# Antibody mutations at the surface of ribosomal protein bL12

The antibody Fv described here covers a patch of helices, strand and connecting loops on large ribosomal subunit protein bL12 from Legionella pneumophila subsp. pneumophila. The surface mixes charged side chains with hydrophobic ones and exposed backbone.

Target sequence: MAVSKNEILETISNMTVMEVVELIEAMEEKFNVSAAAAAVAVAAPAAGAGAAAAEEQTEFTVVMTSFGSNKVNVIKAIRGITGLGLKEAKDLVEGAPSTVKEGVSKDEAASIKKELEEAGATVEVK

Starting design: VH: QVQLVQSGAEVKKPGSSVKVSCKASGYTFTGYSISWVRQAPGQGLEWIGGIILLHNKINYNAKFQGRVTITVDKSTTTAYMELSSLRSEDTAVYFCARTGTHGRYLYMDVWGQGTTVTVSS VL: DIQMTQSPSSLSASVGDRVTITCKASQSIEKYLAWYQQKPGKAPKFLIYAASSLASGVPDRFSGSGSGTDFTLTISSLQPEDFATYFCQQQYDGKSTFGQGTKLEIK

Modelled complex:
């Protein structure tokens, strides 16, 4: 008599954050593995008062929130970053806050943020 | 793993059209551009055009403008290139490639396997 | 349109040789240059962006240099797997042009 996947999901969904943490610890022991930093606070994002260990984000969105005081330099940077022509790049910059890239790696997002900030823009990576 | 898989080989008559598909997987499709590049037998690489998916901007090589149409289907993460009014000199391998970025520098980091299109009477 | 001219068109060399392939743009493209390697029957493989920055997993015997109009790809000590055709590519200002290619053959 096998427990179905849905029964497992229902049971877990009804657990408290602390019960989920305890389950993770039991699984680590049973399977001789480490979840390394399955911190208690991760298991309680809605109730957590301290630092909750967040899952590592792998895809990022780069938003230019302002083009600052040097619009021409920011337009040049956006043309290179996006591959857009002058007209479209100008529209993107003047329409700030605007999304410059989405679904990119941490390193790609960081390189784009650095480039735009050096041109004078204000940038958020989320 | 990031992958581009193209449709199979085509044999066409002059004056007809061909539509090549490029199925993307392993990454967020709208985060990158897709370019189309061809290579005639024994020849170099020739850029046909590309699409910047996030901004819905399509650029064509002027040589092909009027004969080429690039489209995408975001729900199936598939890009298409259609070339009409085919001639024998359009015989080539057609590649799709994903365009990545580092800072302001773009490059084609992942390529499809290529689609051979043969135009003969 | 920006024209990209490679030299030489073909080159014969031996394993262990140092080779240099050049690429010249018809106008300044700053550092908006990439290099690709292509073996027969295969798709091109990305090697270098921004004229000199190596792609992940590319051996350090490959190097690129240049800015503006004159660019070089250097292989410091040829290996058997390096015999291929090499292409430069510009992506200055939203469109792209490839050089005609340099075929590197075993001597």
């Amino acid at each position: 008599m096998a427990v179905s996947k849905n029964e497992i999901l229902e049971t877990i969904s009804n657990m408290t954050v602390m019960e989920v943490v305890e389950l993770i610890e039991a699984m680590e022991e049973k399977f001789n593995v480490s979840a390394a930093a399955a911190a208690v606070a991760v298991a309680a994002p809605a109730a957590g008062a301290g630092a909750a260990a967040a899952e590592e984000q792998t895809e990022f969105t780069v938003v230019m929130t302002s083009f600052g005081s040097n619009k021409v330099n920011v337009i040049k940077a956006i043309r290179g970053i996006t591959g857009l022509g002058l007209k479209e790049a100008k529209d993107l910059v003047e329409g700030a806050p605007s999304t410059v890239k989405e679904g990119v790696s941490k390193d790609e997002a960081a390189s784009i943020k650095k480039e735009l900030e050096e041109a004078g823009a204000t940038v958020e990576v989320k | 793993q990031v992958q581009l898989v193209q449709s199979g080989a085509e044999v066409k008559k002059p004056g007809s059209s061909v539509k090549v598909s490029c199925k993307a997987s392993g990454y967020t499709f709208t985060g990158y551009s897709i370019s189309w590049v061809r290579q005639a037998p024994g020849q170099g690489l020739e850029w046909i055009g590309g699409i910047i998916l996030l901004h819905n901007k399509i650029n064509y090589n002027a040589k092909f403008q009027g004969r080429v149409t690039i489209t995408v289907d975001k729900s199936t993460t598939t890009a298409y290139m259609e070339l009409s009014s085919l001639r024998s000199e359009d015989t080539a391998v057609y590649f799709c490639a994903r365009t990545g970025t580092h800072g302001r520098y773009l490059y084609m980091d992942v390529w499809g396997q290529g689609t051979t299109v043969t135009v003969s009477s | 349109d920006i024209q990209m001219t490679q030299s030489p068109s073909s080159l014969s060399a031996s394993v262990g040789d140092r080779v240099t392939i050049t690429c010249k743009a018809s106008q300044s493209i700053e550092k908006y240059l990439a290099w690709y390697q292509q073996k027969p029957g295969k798709a091109p493989k990305f090697l270098i962006y921004a004229a000199s920055s190596l792609a992940s997993g590319v051996p350090d015997r490959f190097s690129g240099s240049g800015s503006g109009t004159d660019f070089t790809l250097t292989i410091s000590s040829l290996q058997p797997e390096d015999f291929a055709t090499y292409f430069c590519q510009q992506q200055y200002d939203g469109k792209s042009t490839f050089g005609q290619g340099t075929k590197l053959e075993i001597k």

All structures and changes in binding below are computational predictions, not experimental observations. Numbering runs sequentially along each chain rather than following an antibody scheme. Antibody residues are marked heavy or light, and all others belong to the target. Each mutant is built on and compared with the parent, the best design so far.

## 1. Heavy H55Y + H102Y

Heavy H55Y + H102Y comes out ahead in the prediction and becomes the parent. In CDR-H2, heavy Tyr55 keeps the histidine's contacts with Leu84 and Leu92, adds Thr82, and hydrogen-bonds to the backbone of target Thr99 and Val100. In CDR-H3, heavy Tyr102 reaches Asp107 as well as Ser111. Either larger ring could account for the gain.

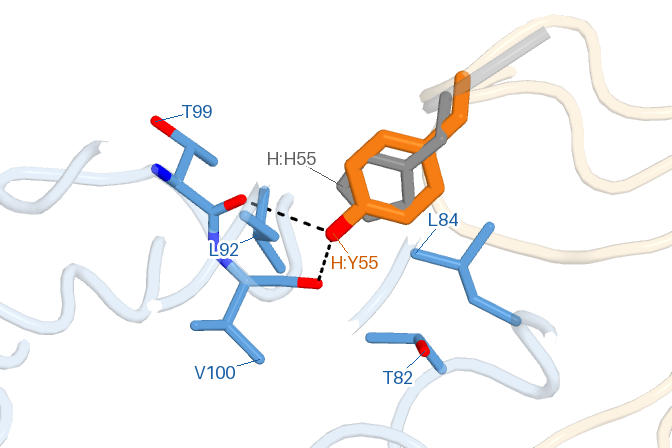
Heavy H55Y beside target Thr82, Leu84, Leu92, Thr99 and Val100, with the old side chain gray, the new one orange and the target blue. Here and below, any dashes link polar atoms that lie close in one sampled model; some don't hold up in repeat predictions, and the text doesn't count them.

## 2. Heavy T30S + G100N

Heavy T30S + G100N ranks lower. Heavy Ser30 preserves the hydrogen bond to Glu102, while heavy Asn100 only grazes Glu108. Neighboring heavy Thr101 loses its hydrogen bonds to Lys101 and the Ile81 backbone, which suggests that replacing the glycine disturbs CDR-H3.

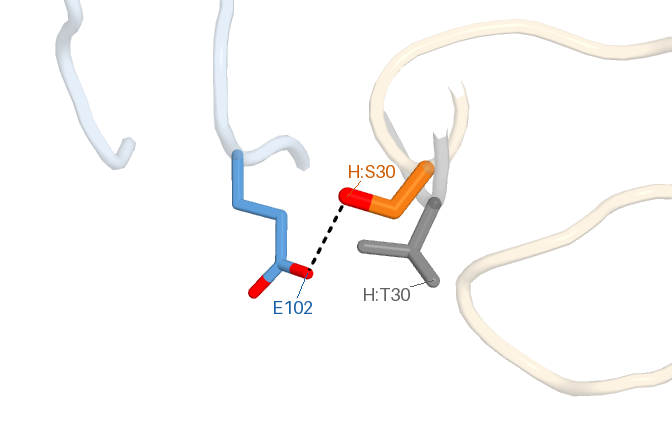
Heavy T30S next to target Glu102.

## 3. Heavy I52Y + Y102S

Heavy I52Y + Y102S is predicted to bind far more weakly. Heavy Tyr52 trades Gly83 for Thr82 and bonds to the Val100 backbone, while heavy Tyr55 loses Thr82, Leu84 and Val100, as if the rings compete. Heavy Ser102 gives up Asp107 and most of the contact with Ser111. Both mutations may contribute.

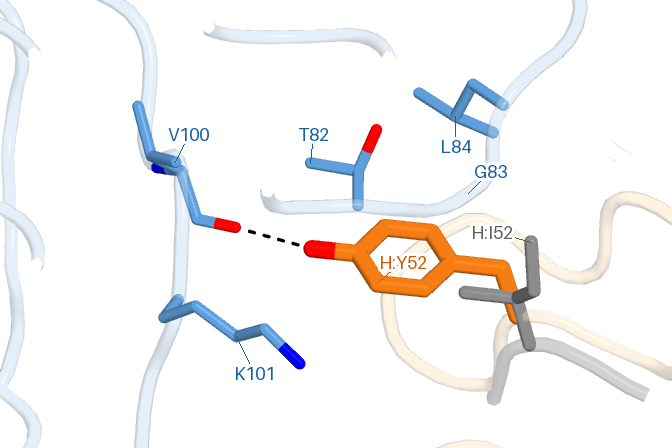
Heavy I52Y among target Thr82, Gly83, Leu84, Val100 and Lys101.

## 4. Heavy R104Y + L106W

Heavy R104Y + L106W gives a much poorer predicted binder. In the parent, heavy Arg104 lies along Ala77 and Gly80 and forms a salt bridge with Glu115, which tyrosine replaces with a hydrogen bond. Heavy Trp106 gains a bond to the Gly80 backbone, but the antibody shifts and CDR-H1 loses its bonds to Glu102 and Glu108. Lost charge and added bulk are both plausible causes.

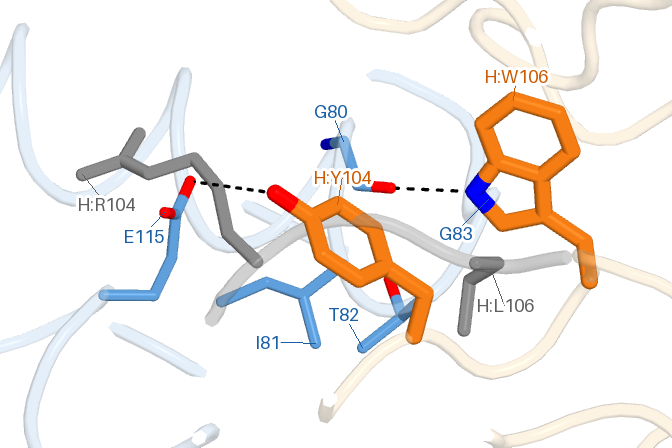
Heavy R104Y + L106W near target Gly80, Ile81 and Glu115, with the parent laid onto the mutant's pose.

## 5. Heavy G103V + R104F

With heavy G103V + R104F, the design ranks far lower. No reliable complex is predicted, so the new contacts are unknown. Valine may strain the loop where the backbone of heavy Gly103 bonds to Ser111, and phenylalanine cannot supply the salt bridge to Glu115.

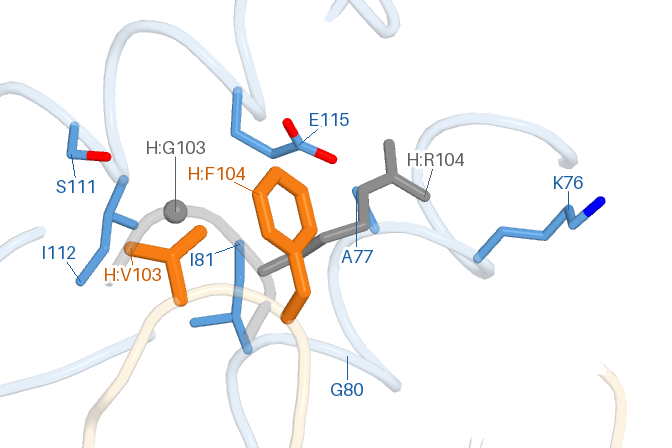
Heavy G103V + R104F with target Ala77, Gly80, Ser111 and Glu115.

## 6. Heavy G103P + light Q91E

Heavy G103P + light Q91E falls far behind in the prediction. Again the antibody cannot be placed with confidence. Proline restricts the backbone and removes its amide hydrogen, which could cost the Ser111 bond. Light Gln91 has no stable target contact, so any effect of a charge there may be indirect.

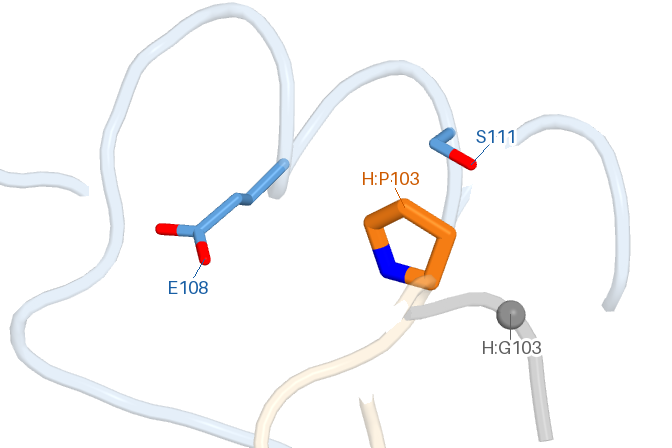
Heavy G103P near target Glu108 and Ser111, with the parent superimposed on the mutant.

## 7. Heavy T30S + T99I

Heavy T30S + T99I is expected to help, and both mutations are carried forward. Heavy Ser30 bonds to Glu102 just as threonine does, and heavy position 99 makes no lasting target contact with either side chain. Heavy Leu54 gains target Thr99, while heavy Thr101 loses Ile81. These contacts do not explain the improvement.

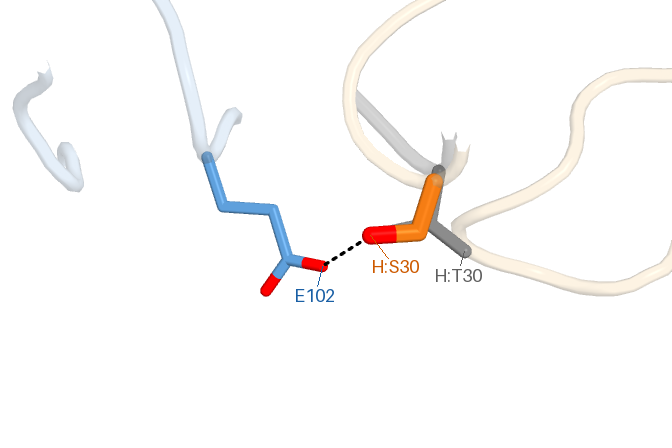
Heavy T30S and target Glu102.

## 8. Heavy N56G + G103P

Heavy N56G + G103P is expected to hurt. Heavy position 56 has no stable contact before or after. Heavy Pro103 loses the backbone hydrogen bond to Ser111, while heavy Arg104 leaves Ala77 and heavy Tyr32 loses its bond to Glu108. The loop may need glycine's flexibility to fit these helices.

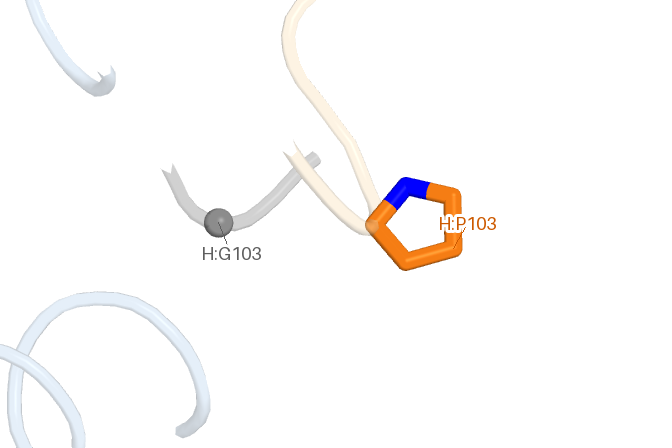
Heavy G103P, with the parent overlaid on the mutant and no target residue near enough to draw.

## 9. Heavy Y32I + T101V

The heavy Y32I + T101V mutant is a poorer predicted binder. Heavy Tyr32 rests against Val104 and hydrogen-bonds to Glu108, whereas the shorter, nonpolar isoleucine does neither. At heavy position 101, valine contacts Ile81 and Ile112 instead of Lys101. The new hydrophobic packing apparently does not repay the loss of the hydroxyl groups.

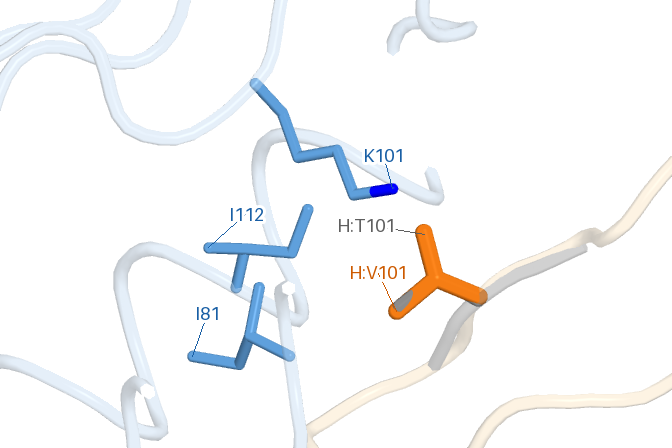
Heavy T101V among target Ile81, Lys101 and Ile112, with the parent laid onto the mutant's pose.

## 10. Heavy R104A + light G94Y

Heavy R104A + light G94Y is predicted to bind much more weakly. Heavy Ala104 still touches Gly80 and Glu115 but loses Ala77 and the salt bridge. Light Tyr94, like the glycine, only brushes Gly83. Losing the arginine is the likelier cause, and a new salt bridge from light Glu30 to Lys76 does not compensate.

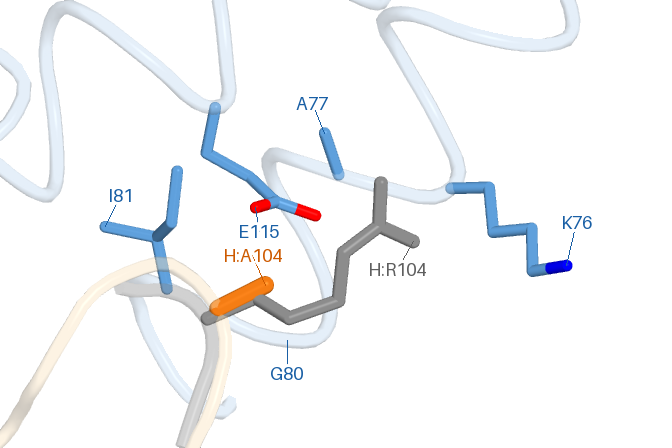
Heavy R104A facing target Lys76, Ala77, Gly80, Ile81 and Glu115.

## 11. Heavy I52Y + light Y92D

Heavy I52Y + light Y92D ranks about level with the parent, which stays. Heavy Tyr52 exchanges isoleucine's packing against Gly83 and Leu84 for glancing contacts, and light position 92 remains at the fringe of Arg79. Tyrosine thus seems tolerable at heavy position 52, casting suspicion on heavy Y102S in mutant 3, although the backgrounds differ.

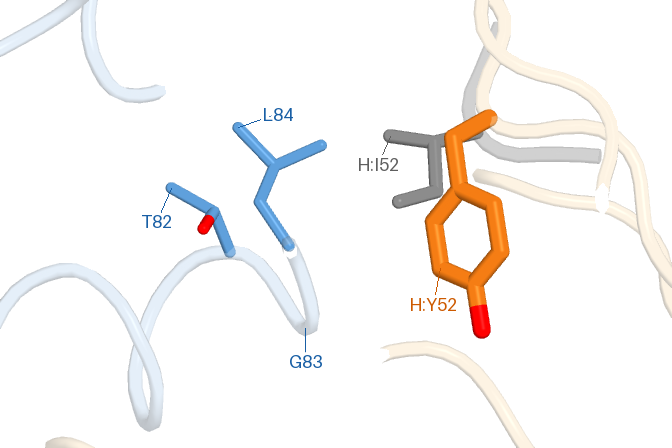
Heavy I52Y beside target Thr82, Gly83 and Leu84.

## 12. Heavy S30T + Y55H

The double reversion heavy S30T + Y55H leaves predicted binding about the same and is not kept. Heavy Thr30 still bonds to Glu102. Heavy His55 covers Thr82, Leu84 and Leu92 without tyrosine's hydrogen bonds to the target backbone, so those appear dispensable. By inference, the earlier gains may owe more to heavy H102Y and heavy T99I.

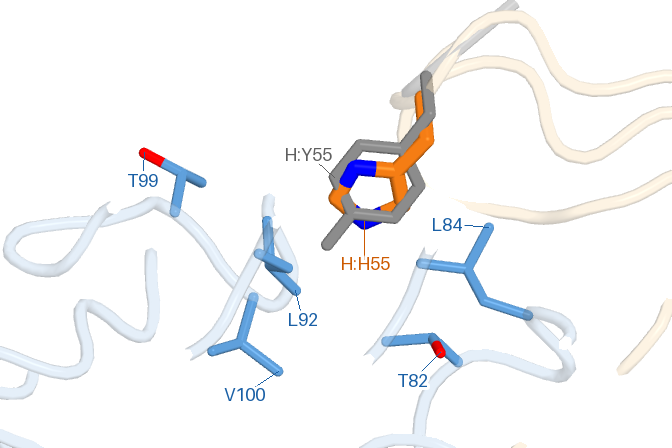
Heavy Y55H with target Thr82, Leu84, Leu92, Thr99 and Val100.

## 13. Heavy G31D + R104K

Heavy G31D + R104K ranks far below the parent and yields no trustworthy pose. Lysine keeps the positive charge but lacks arginine's reach and flat guanidinium group, which may matter at Glu115. Alternatively, heavy Asp31 may be repelled by Glu102, which lies close to the original glycine.

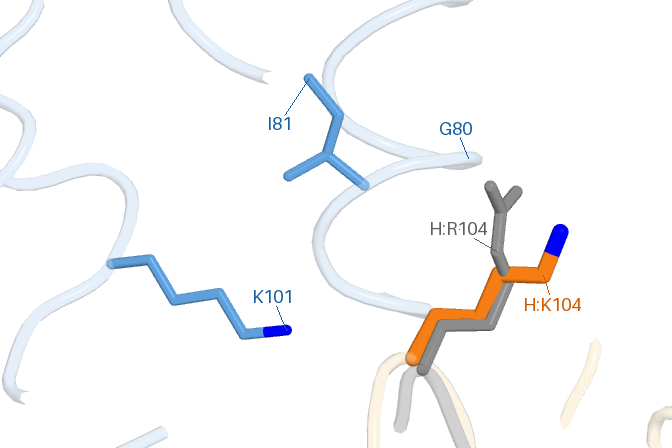
Heavy R104K with target Gly80, Ile81 and Lys101, the parent overlaid on the mutant.

## 14. Heavy L54K + light Y32N

Heavy L54K + light Y32N is expected to hurt badly. Heavy Lys54 forms a salt bridge with Glu102 but loses leucine's packing against Lys101, and heavy Ser30 no longer bonds to Glu102. Light Asn32 gives up tyrosine's contact with Gly80. The new charge pair may simply displace an existing interaction while packing is lost.

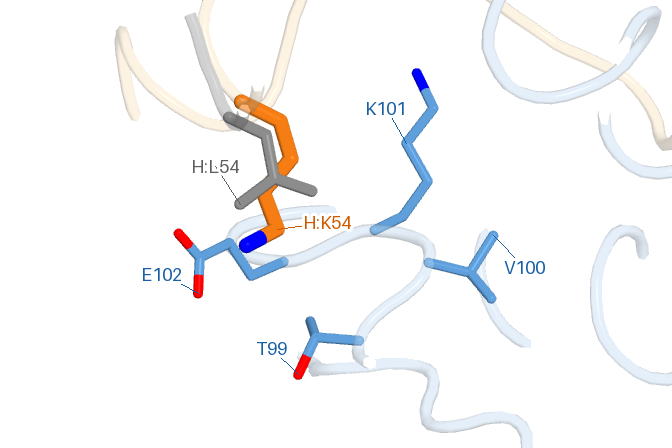
Heavy L54K along target Thr99, Val100, Lys101 and Glu102.

## 15. Heavy K57H + light Y32T

Heavy K57H + light Y32T roughly ties in the prediction, so the parent stands. Heavy His57 touches Leu84 and Glu88 without lysine's salt bridge to the latter, and light Thr32 loses Gly80. Both interactions look expendable, although light Glu30 pairing with Lys76 may offset them. This makes heavy L54K the stronger suspect in mutant 14.

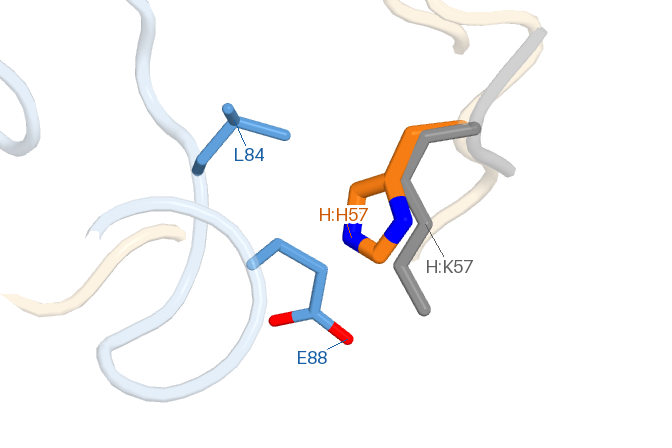
Heavy K57H next to target Leu84 and Glu88.

## 16. Heavy K57V + L106N

Heavy K57V + L106N is predicted to bind more tightly and is kept. Heavy Val57 retains Leu84 and drops the Glu88 salt bridge. Where heavy Leu106 only skims the surface, asparagine hydrogen-bonds to the Gly80 backbone, plausibly a better match for the polar end of a helix. Heavy Thr101 also regains Ile81, and light Glu30 pairs with Lys76. Neither mutation is tested alone.

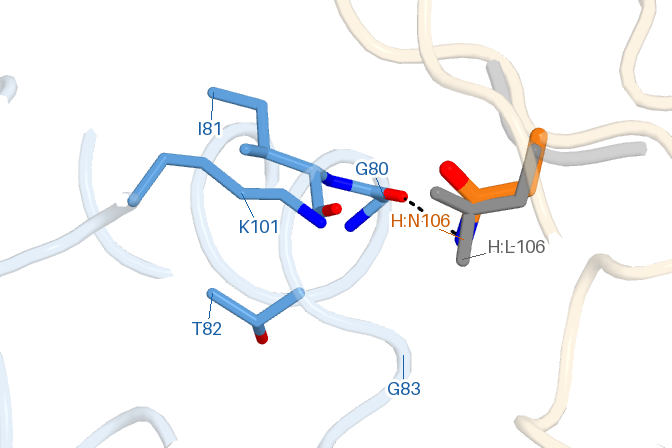
Heavy L106N among target Gly80, Ile81, Thr82, Gly83 and Lys101.

## The final design and what bL12 favors

Mutant 16 is the best design overall and ranks far higher than the start, with a confidently predicted interface. It carries heavy T30S + H55Y + K57V + T99I + H102Y + L106N.

Final design: VH: QVQLVQSGAEVKKPGSSVKVSCKASGYTFSGYSISWVRQAPGQGLEWIGGIILLYNVINYNAKFQGRVTITVDKSTTTAYMELSSLRSEDTAVYFCARIGTYGRYNYMDVWGQGTTVTVSS VL: DIQMTQSPSSLSASVGDRVTITCKASQSIEKYLAWYQQKPGKAPKFLIYAASSLASGVPDRFSGSGSGTDFTLTISSLQPEDFATYFCQQQYDGKSTFGQGTKLEIK

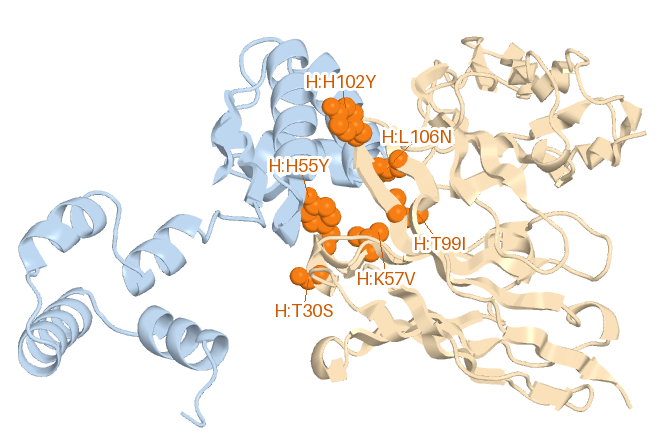
The final complex, with the target pale blue, the antibody pale orange and side chains that differ from the start as orange spheres.

The predictions favor an interface carried mainly by the heavy chain. Against the helices, they prefer arginine at heavy 104 for Glu115, glycine at heavy 103 and an aromatic ring at heavy 102 for Ser111, and probably small polar side chains at heavy 101 and 106 for Lys101 and the Gly80 backbone. In CDR-H1, a hydroxyl at heavy 30 suits Glu102 and tyrosine at heavy 32 suits Glu108. CDR-H2 supplies packing, with leucine at heavy 54 along the strand and a ring at heavy 55 over Leu84 and Leu92. Heavy 52 and 57 appear more tolerant.

Because the mutations come in pairs, these preferences are inferences. The clearest thing to avoid is replacing heavy Gly103 or heavy Arg104, since every mutant that does so ranks lower. The predictions also argue for caution with new charges near Lys101 and Glu102, and with giving up the rings at heavy 32 and 102.